The target is FAD assembly factor SdhE, from Gammaproteobacteria.

Target sequence: MSDDATLRRLQWRCRRGMKELDQLLCRFLEQRWADAEADERQHFESLLACEDDQLWRWFLGREAVTDPEHRAIVERILELA

Starting minibinder sequence: PTFIEDLMEIAESMTPDSLIFTAVMLVKVLERKHRRDPGNPRIAAMLARAQRILRRIERNGTKGPERLQRDLRAALEAVHAFEEAERQ

All structures and binding outcomes here are computed predictions, with no laboratory measurements behind them.

## Step 1: P1D and M25I

Problem: The starting design is the first parent. Its P1 makes a backbone hydrogen bond to target R27, and its M25, in helix 2, rests against target L78. Do P1D and M25I compromise predicted binding?

Solution: Yes, severely, and the parent stays. The variant cannot be placed reliably on the target. Isoleucine branches close to the backbone and may fit poorly where flexible methionine sits, but either substitution could be responsible.

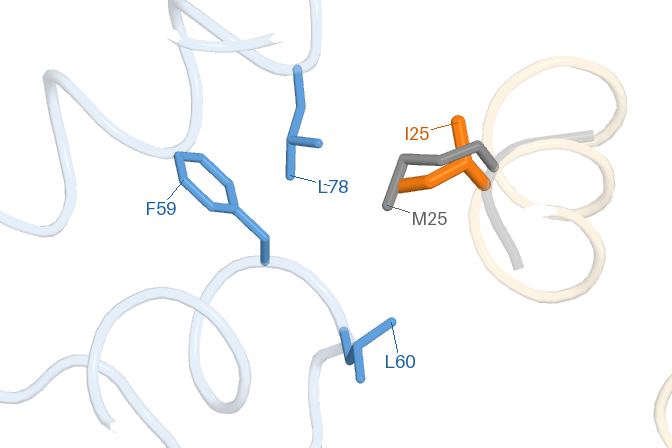
M25I with target F59, L60 and L78; close-ups show the old side chain in gray, the new one in orange and target residues in blue. Each close-up shows one of several predicted models, with close polar atoms joined by dashes; only those that persist from model to model count as bonds in the text.

## Step 2: M25L and V29I

Problem: In helix 2, binder M25 touches target L78 and binder V29 touches target A81. True or false: the M25L, V29I variant is predicted to bind less tightly than the parent.

Solution: True, far less tightly, so it is dropped. Again no dependable bound structure emerges. Both substitutions keep hydrophobic character, which suggests that shape matters here.

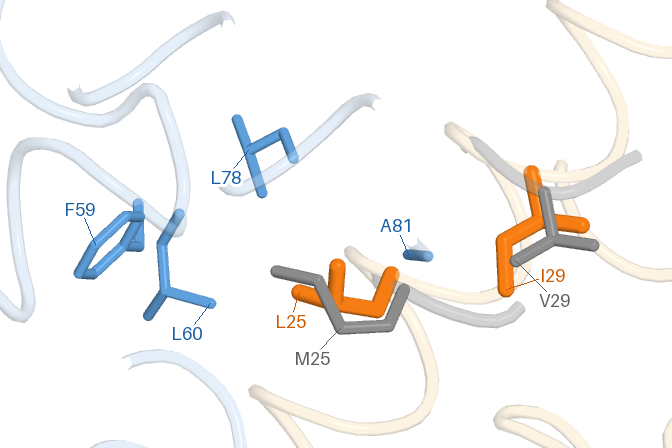
M25L and V29I with target F59, L60, L78 and A81.

## Step 3: T2S

Problem: Binder T2, in the opening loop, only grazes target R27. Indicate whether T2S raises, lowers or preserves predicted binding.

Solution: It roughly preserves it, and the parent stays. Serine also grazes R27, so threonine's methyl group seems dispensable. Elsewhere, binder M25 and K28 gain contact with target L24 and L78, respectively, while P1 loses its hydrogen bond.

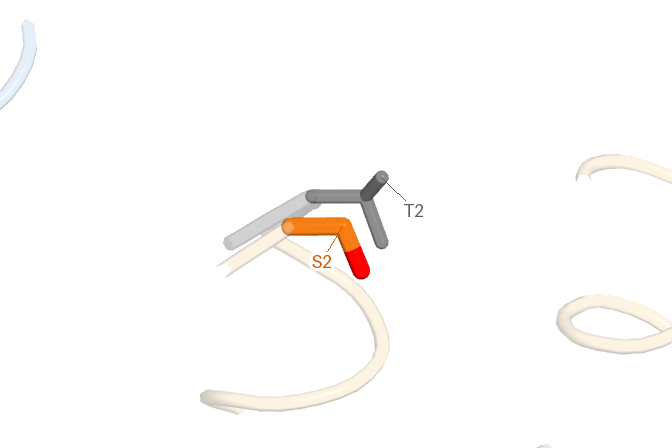
T2S, with no target residue near enough to draw.

## Step 4: I10F

Problem: Binder I10, in helix 1, lies against target E20 and Q23. Would you expect I10F to help the binder engage the target?

Solution: No, it is predicted to hinder engagement and is dropped. The ring keeps both contacts and reaches target K19, but the hydrogen bonds from binder S13 to K19 and from P1 to target R27 disappear. A bulky ring may crowd this polar patch.

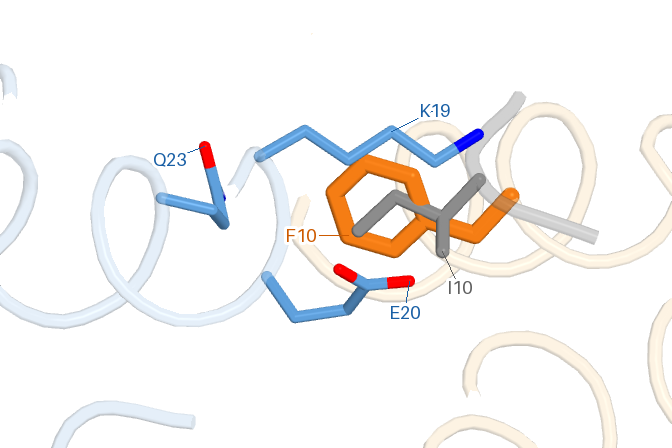
I10F with target K19, E20 and Q23.

## Step 5: K28R

Problem: Binder K28, in helix 2, brushes target F59 and L78. Does K28R compromise predicted binding?

Solution: No, it is a large improvement, and the variant becomes the parent. Arginine settles against L78, perhaps because its broad, flat end covers leucine better than lysine does. Meanwhile, binder F3 loses contact with target Q23, D6 loses its hydrogen bond to Q23, and V29 eases away from target A81. The contacts alone do not explain so large a gain.

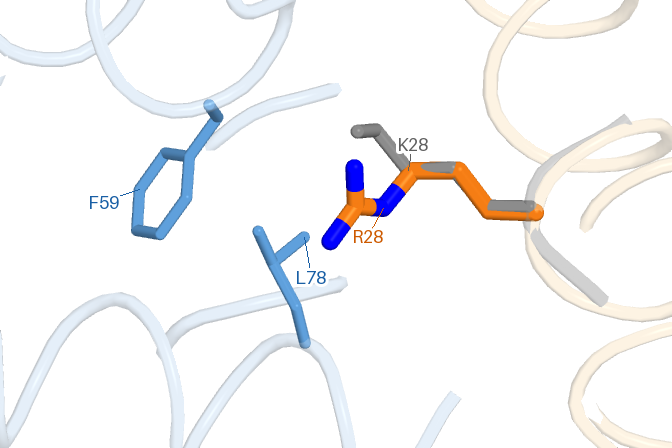
K28R with target F59 and L78.

## Step 6: H34L

Problem: Binder H34, in helix 2, has no lasting contact with the target. True or false: the H34L variant is predicted to bind less tightly than the parent.

Solution: False; predicted binding is roughly equal, and the parent stays. Leucine also remains clear of the target, which probably explains the tolerance. Binder D6 regains its hydrogen bond to target Q23 without evident benefit.

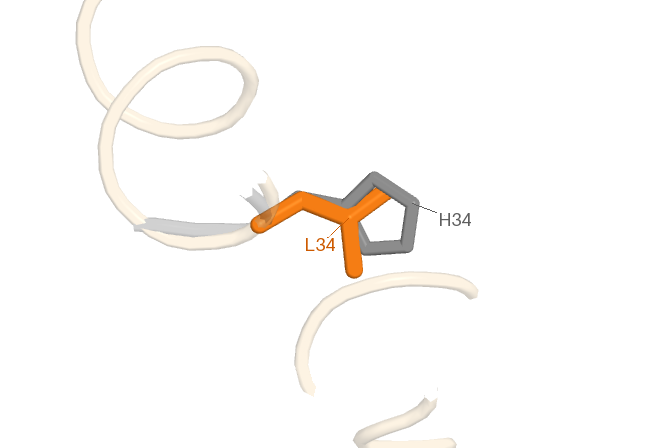
H34L, with no target residue within drawing range.

## Step 7: R28F

Problem: Binder R28 leans on target L78. Indicate whether R28F raises, lowers or preserves predicted binding.

Solution: It leaves it about the same, and the parent keeps R28. Phenylalanine leans on L78 too. Since an uncharged ring does as well as arginine, a broad surface probably matters more here than positive charge.

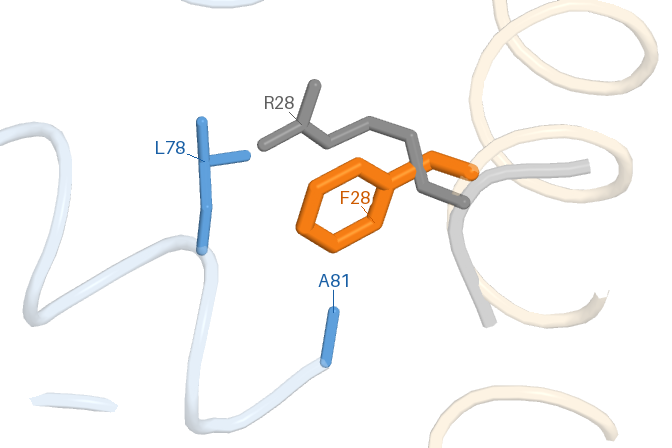
R28F with target L78 and A81.

## Step 8: F3M and I20V

Problem: Binder F3, in helix 1, sits against target L24, R27 and A81. Binder I20, in helix 2, skims target L60 and R62. Would you expect F3M with I20V to help engagement?

Solution: No, the pair is predicted to hinder it greatly and is dropped. Methionine keeps R27 and A81 but loses L24, while valine skims the same residues as before. A new backbone hydrogen bond from binder T2 to R27 and renewed contact between binder V29 and A81 do not compensate. Losing the ring is the likelier cause, though it is not isolated here.

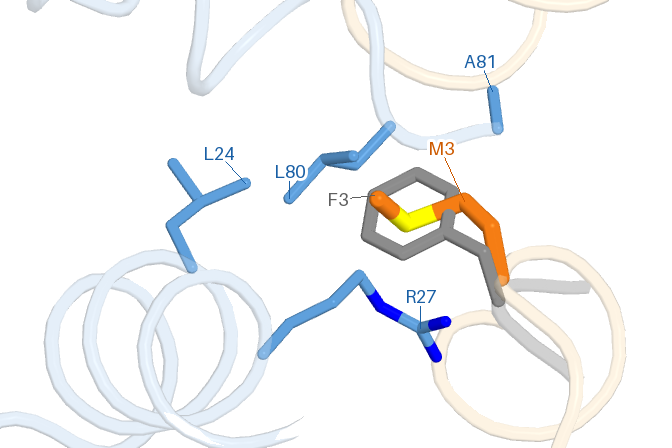
F3M with target L24, R27, L80 and A81.

## Step 9: D6N and V24L

Problem: Binder D6, in helix 1, touches target Q23 and forms a salt bridge with target R27. Binder V24, in helix 2, meets target L60. Do D6N and V24L compromise predicted binding?

Solution: Yes, heavily, and the parent stays. Neutral asparagine touches and hydrogen-bonds to Q23 but cannot form the salt bridge, while leucine still meets L60. Binder P1 also loses its bond to R27, and I10 its contact with Q23. The missing charge is a plausible cause, as is extra bulk at position 24.

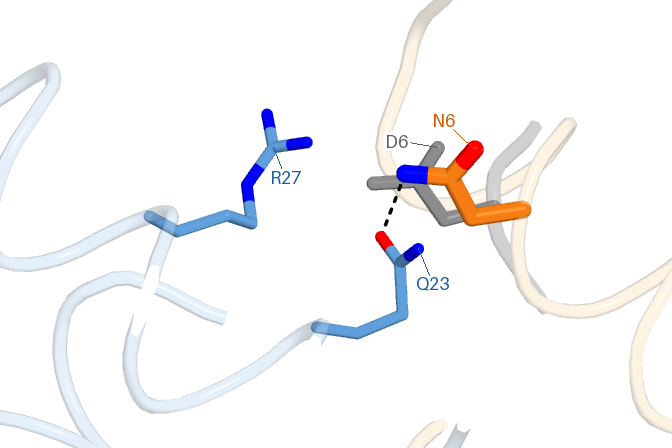
D6N with target Q23 and R27.

## Step 10: D17H and I20V

Problem: In helix 2, binder D17 lies against target W56, and binder I20 skims target L60 and R62. True or false: the D17H, I20V variant is predicted to bind less tightly than the parent.

Solution: False; it is predicted to bind more tightly and becomes the parent. Histidine touches target M18 as well as W56, while valine's contacts stay faint. The ring may suit these nonpolar neighbours, but the pair does not reveal which substitution helps. The presence of I20V here does strengthen the case against F3M in step 8.

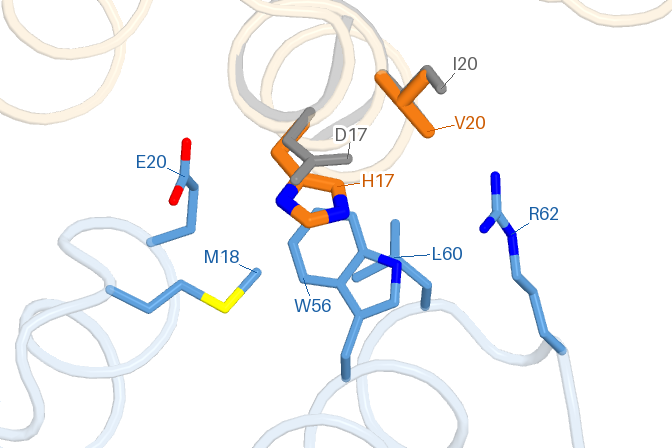
D17H and I20V with target M18, E20, W56, L60 and R62.

## Step 11: T62V

Problem: Binder T62 lies in a loop and makes no persistent target contact. Indicate whether T62V raises, lowers or preserves predicted binding.

Solution: It essentially preserves it, and the parent stays. Valine is similar in shape and likewise stays off the target, so the lost hydroxyl apparently matters little.

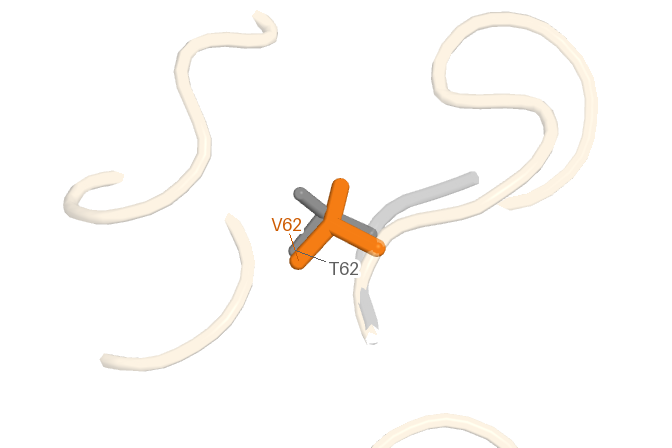
T62V, with no target residue close enough to appear.

## Step 12: I10P and F21W

Problem: Binder I10 contacts target E20 and Q23. Binder F21, in helix 2, nestles against target E20, L24 and W56. Would you expect I10P with F21W to help engagement?

Solution: No, predicted binding falls sharply, and the pair is dropped. Proline loses steady contact, while tryptophan keeps the old neighbours and adds target F59 and L60. Binder H17 leaves target M18, and hydrogen bonds involving backbone atoms vanish between binder S18 and E20 and between binder R28 and target L78. Proline may distort helix 1, or the larger ring may push the surfaces apart.

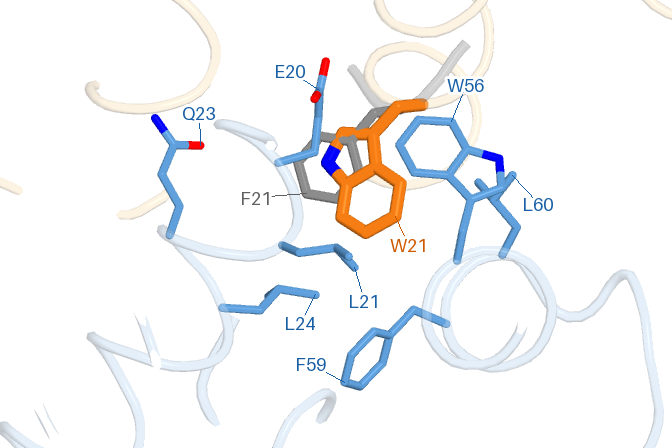
F21W with target E20, L21, Q23, L24, W56, F59 and L60.

## Step 13: V24A and M25K

Problem: Binder V24 and M25 rest on target L60 and L78, respectively. Do V24A and M25K compromise predicted binding?

Solution: Yes, by a wide margin, and the parent stays. The prediction yields no trustworthy arrangement of the complex. Alanine offers less hydrophobic surface and lysine brings a charge toward a nonpolar patch, so either could be costly.

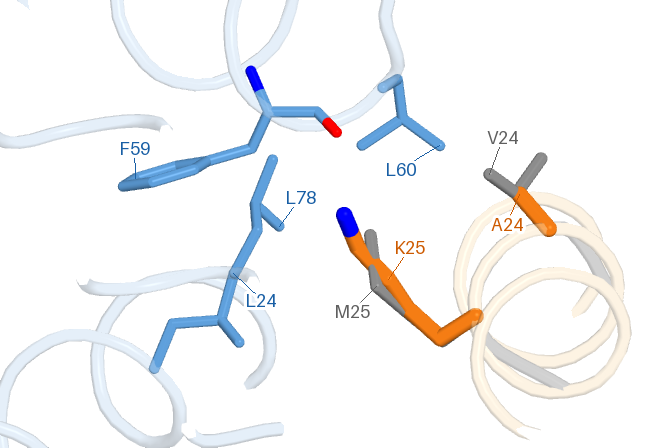
M25K and V24A, laid onto the parent's pose, with target L24, F59, L60 and L78.

## Step 14: I10Y and H17L

Problem: Binder I10 touches target E20 and Q23, and binder H17 touches target M18 and W56. True or false: the I10Y, H17L variant is predicted to bind less tightly than the parent.

Solution: True, much less tightly, and it is dropped. Its position on the target is too uncertain to assign contacts. Tyrosine may crowd the site as phenylalanine seems to in step 4, but H17L could also contribute.

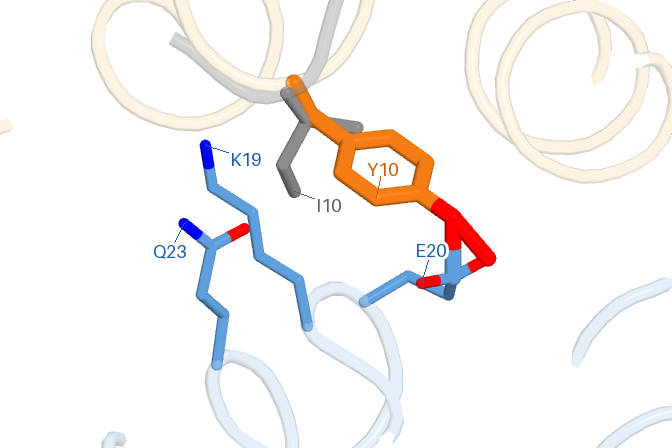
I10Y with target K19, E20 and Q23.

## Step 15: F3S

Problem: In this parent, binder F3 spans target Q23, L24, R27 and A81. Indicate whether F3S raises, lowers or preserves predicted binding.

Solution: It lowers it greatly, and the parent stays. Of those contacts, serine keeps only A81, adding a hydrogen bond to the backbone of target L80. Binder R32 gains a bond to the backbone of target E79, while R28 loses its bond to that of L78. The new polar contacts apparently cannot replace the ring's broad coverage, consistent with step 8.

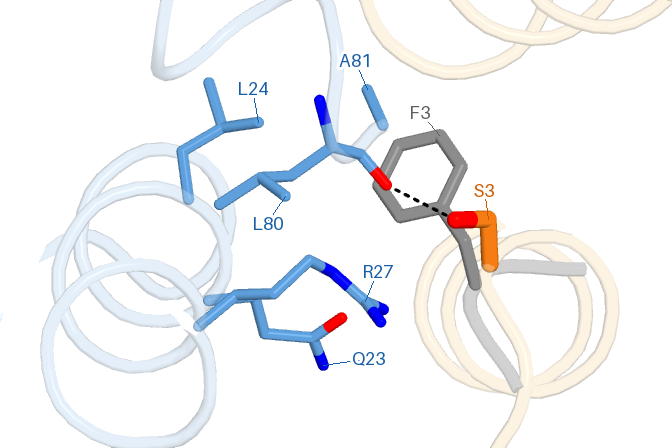
F3S with target Q23, L24, R27, L80 and A81.

## Step 16: V29R and H34L

Problem: Binder V29 makes only slight contact with target A81, and binder H34 has no steady target partner. Would you expect V29R with H34L to help engagement?

Solution: Yes, the pair is predicted to help, and the variant becomes the parent. Arginine hydrogen-bonds to the backbone of A81, the last residue of the target chain, while leucine stays clear. Because H34L alone makes little difference to an earlier parent in step 6, arginine's longer, polar reach is the likelier source of the gain.

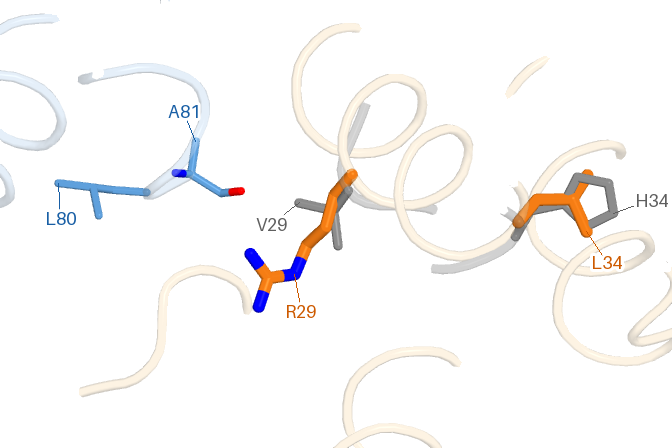
V29R and H34L with target L80 and A81.

## Step 17: M25F and R28I

Problem: Binder M25 and R28 both lie against target L78. Do M25F and R28I compromise predicted binding?

Solution: Yes, they weaken it and are dropped. Phenylalanine reaches target L24, F59, L60, L78 and A81, and binder R32 gains contact with target E79, but isoleucine loses steady contact. The wider packing may fail to repay the loss at position 28, or the ring itself may be too large.

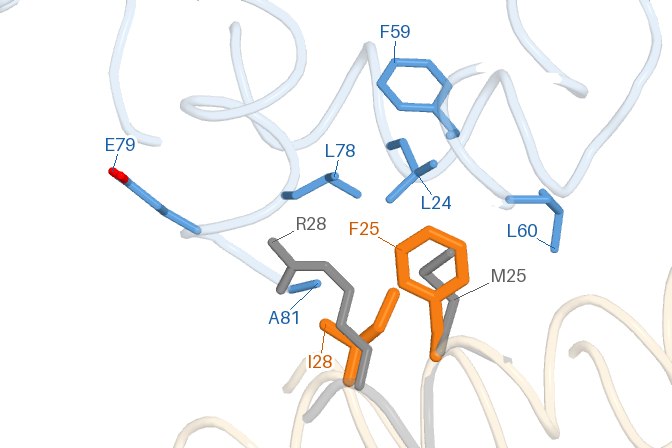
M25F and R28I with target L24, F59, L60, L78, E79 and A81.

## Step 18: H17D

Problem: Binder H17 contacts target M18 and W56. True or false: the H17D variant is predicted to bind less tightly than the parent.

Solution: False; predicted binding is about equal, and the parent keeps H17. Aspartate touches both residues too, so the ring seems unnecessary. This hints that I20V contributes to the gain in step 10, although its faint contacts do not show how, and the parent has since changed.

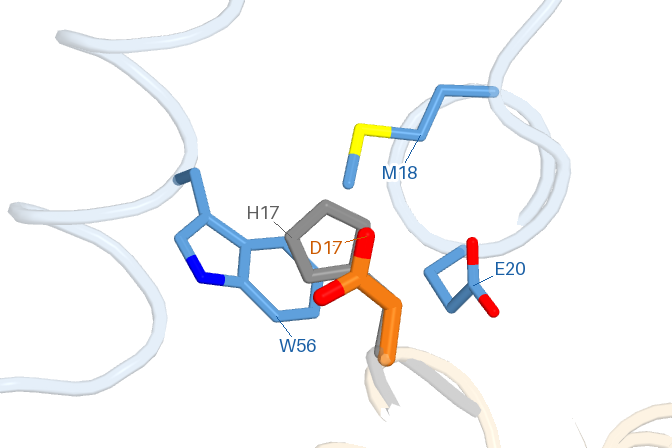
H17D with target M18, E20 and W56.

## The resulting design

The best design is the parent from step 16, carrying D17H, I20V, K28R, V29R and H34L. It is predicted to bind far better than the starting design, with a confidently modelled interface.

Final sequence: PTFIEDLMEIAESMTPHSLVFTAVMLVRRLERKLRRDPGNPRIAAMLARAQRILRRIERNGTKGPERLQRDLRAALEAVHAFEEAERQ

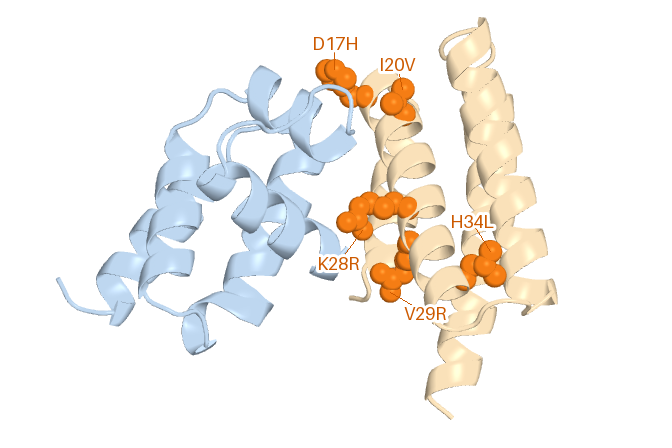
The whole final complex, with the target pale blue, the binder pale orange and side chains that differ from the start as orange spheres.

## What the target wants

The predictions favor a hydrophobic centre with polar contacts around it. In binder helix 1, they favor an aromatic F3 against target L24, R27 and A81, and a compact I10 against target E20 and Q23. Acidic D6 pairs with target R27, though its charge is never tested alone. Binder S13 and S18, both left unchanged, hydrogen-bond to target K19 and E20.

In helix 2, the favored design retains F21 against target L24 and W56, V24 against L60 and M25 against L78. Every variant altering these binder residues fares worse, but each carries a second substitution. Position 28 does best with a broad side chain, arginine or phenylalanine, on target L78. Arginines at 29 and 32 reach the backbone of target A81. Position 17 accepts histidine or aspartate, valine suits position 20, and positions 2, 34 and 62 tolerate the substitutions tried.

The predictions argue against shrinking F3 or placing a ring at position 10. With less certainty, they also disfavor proline in helix 1, neutralizing D6 and putting a charge at position 25. Touching more target residues does not by itself improve predicted binding.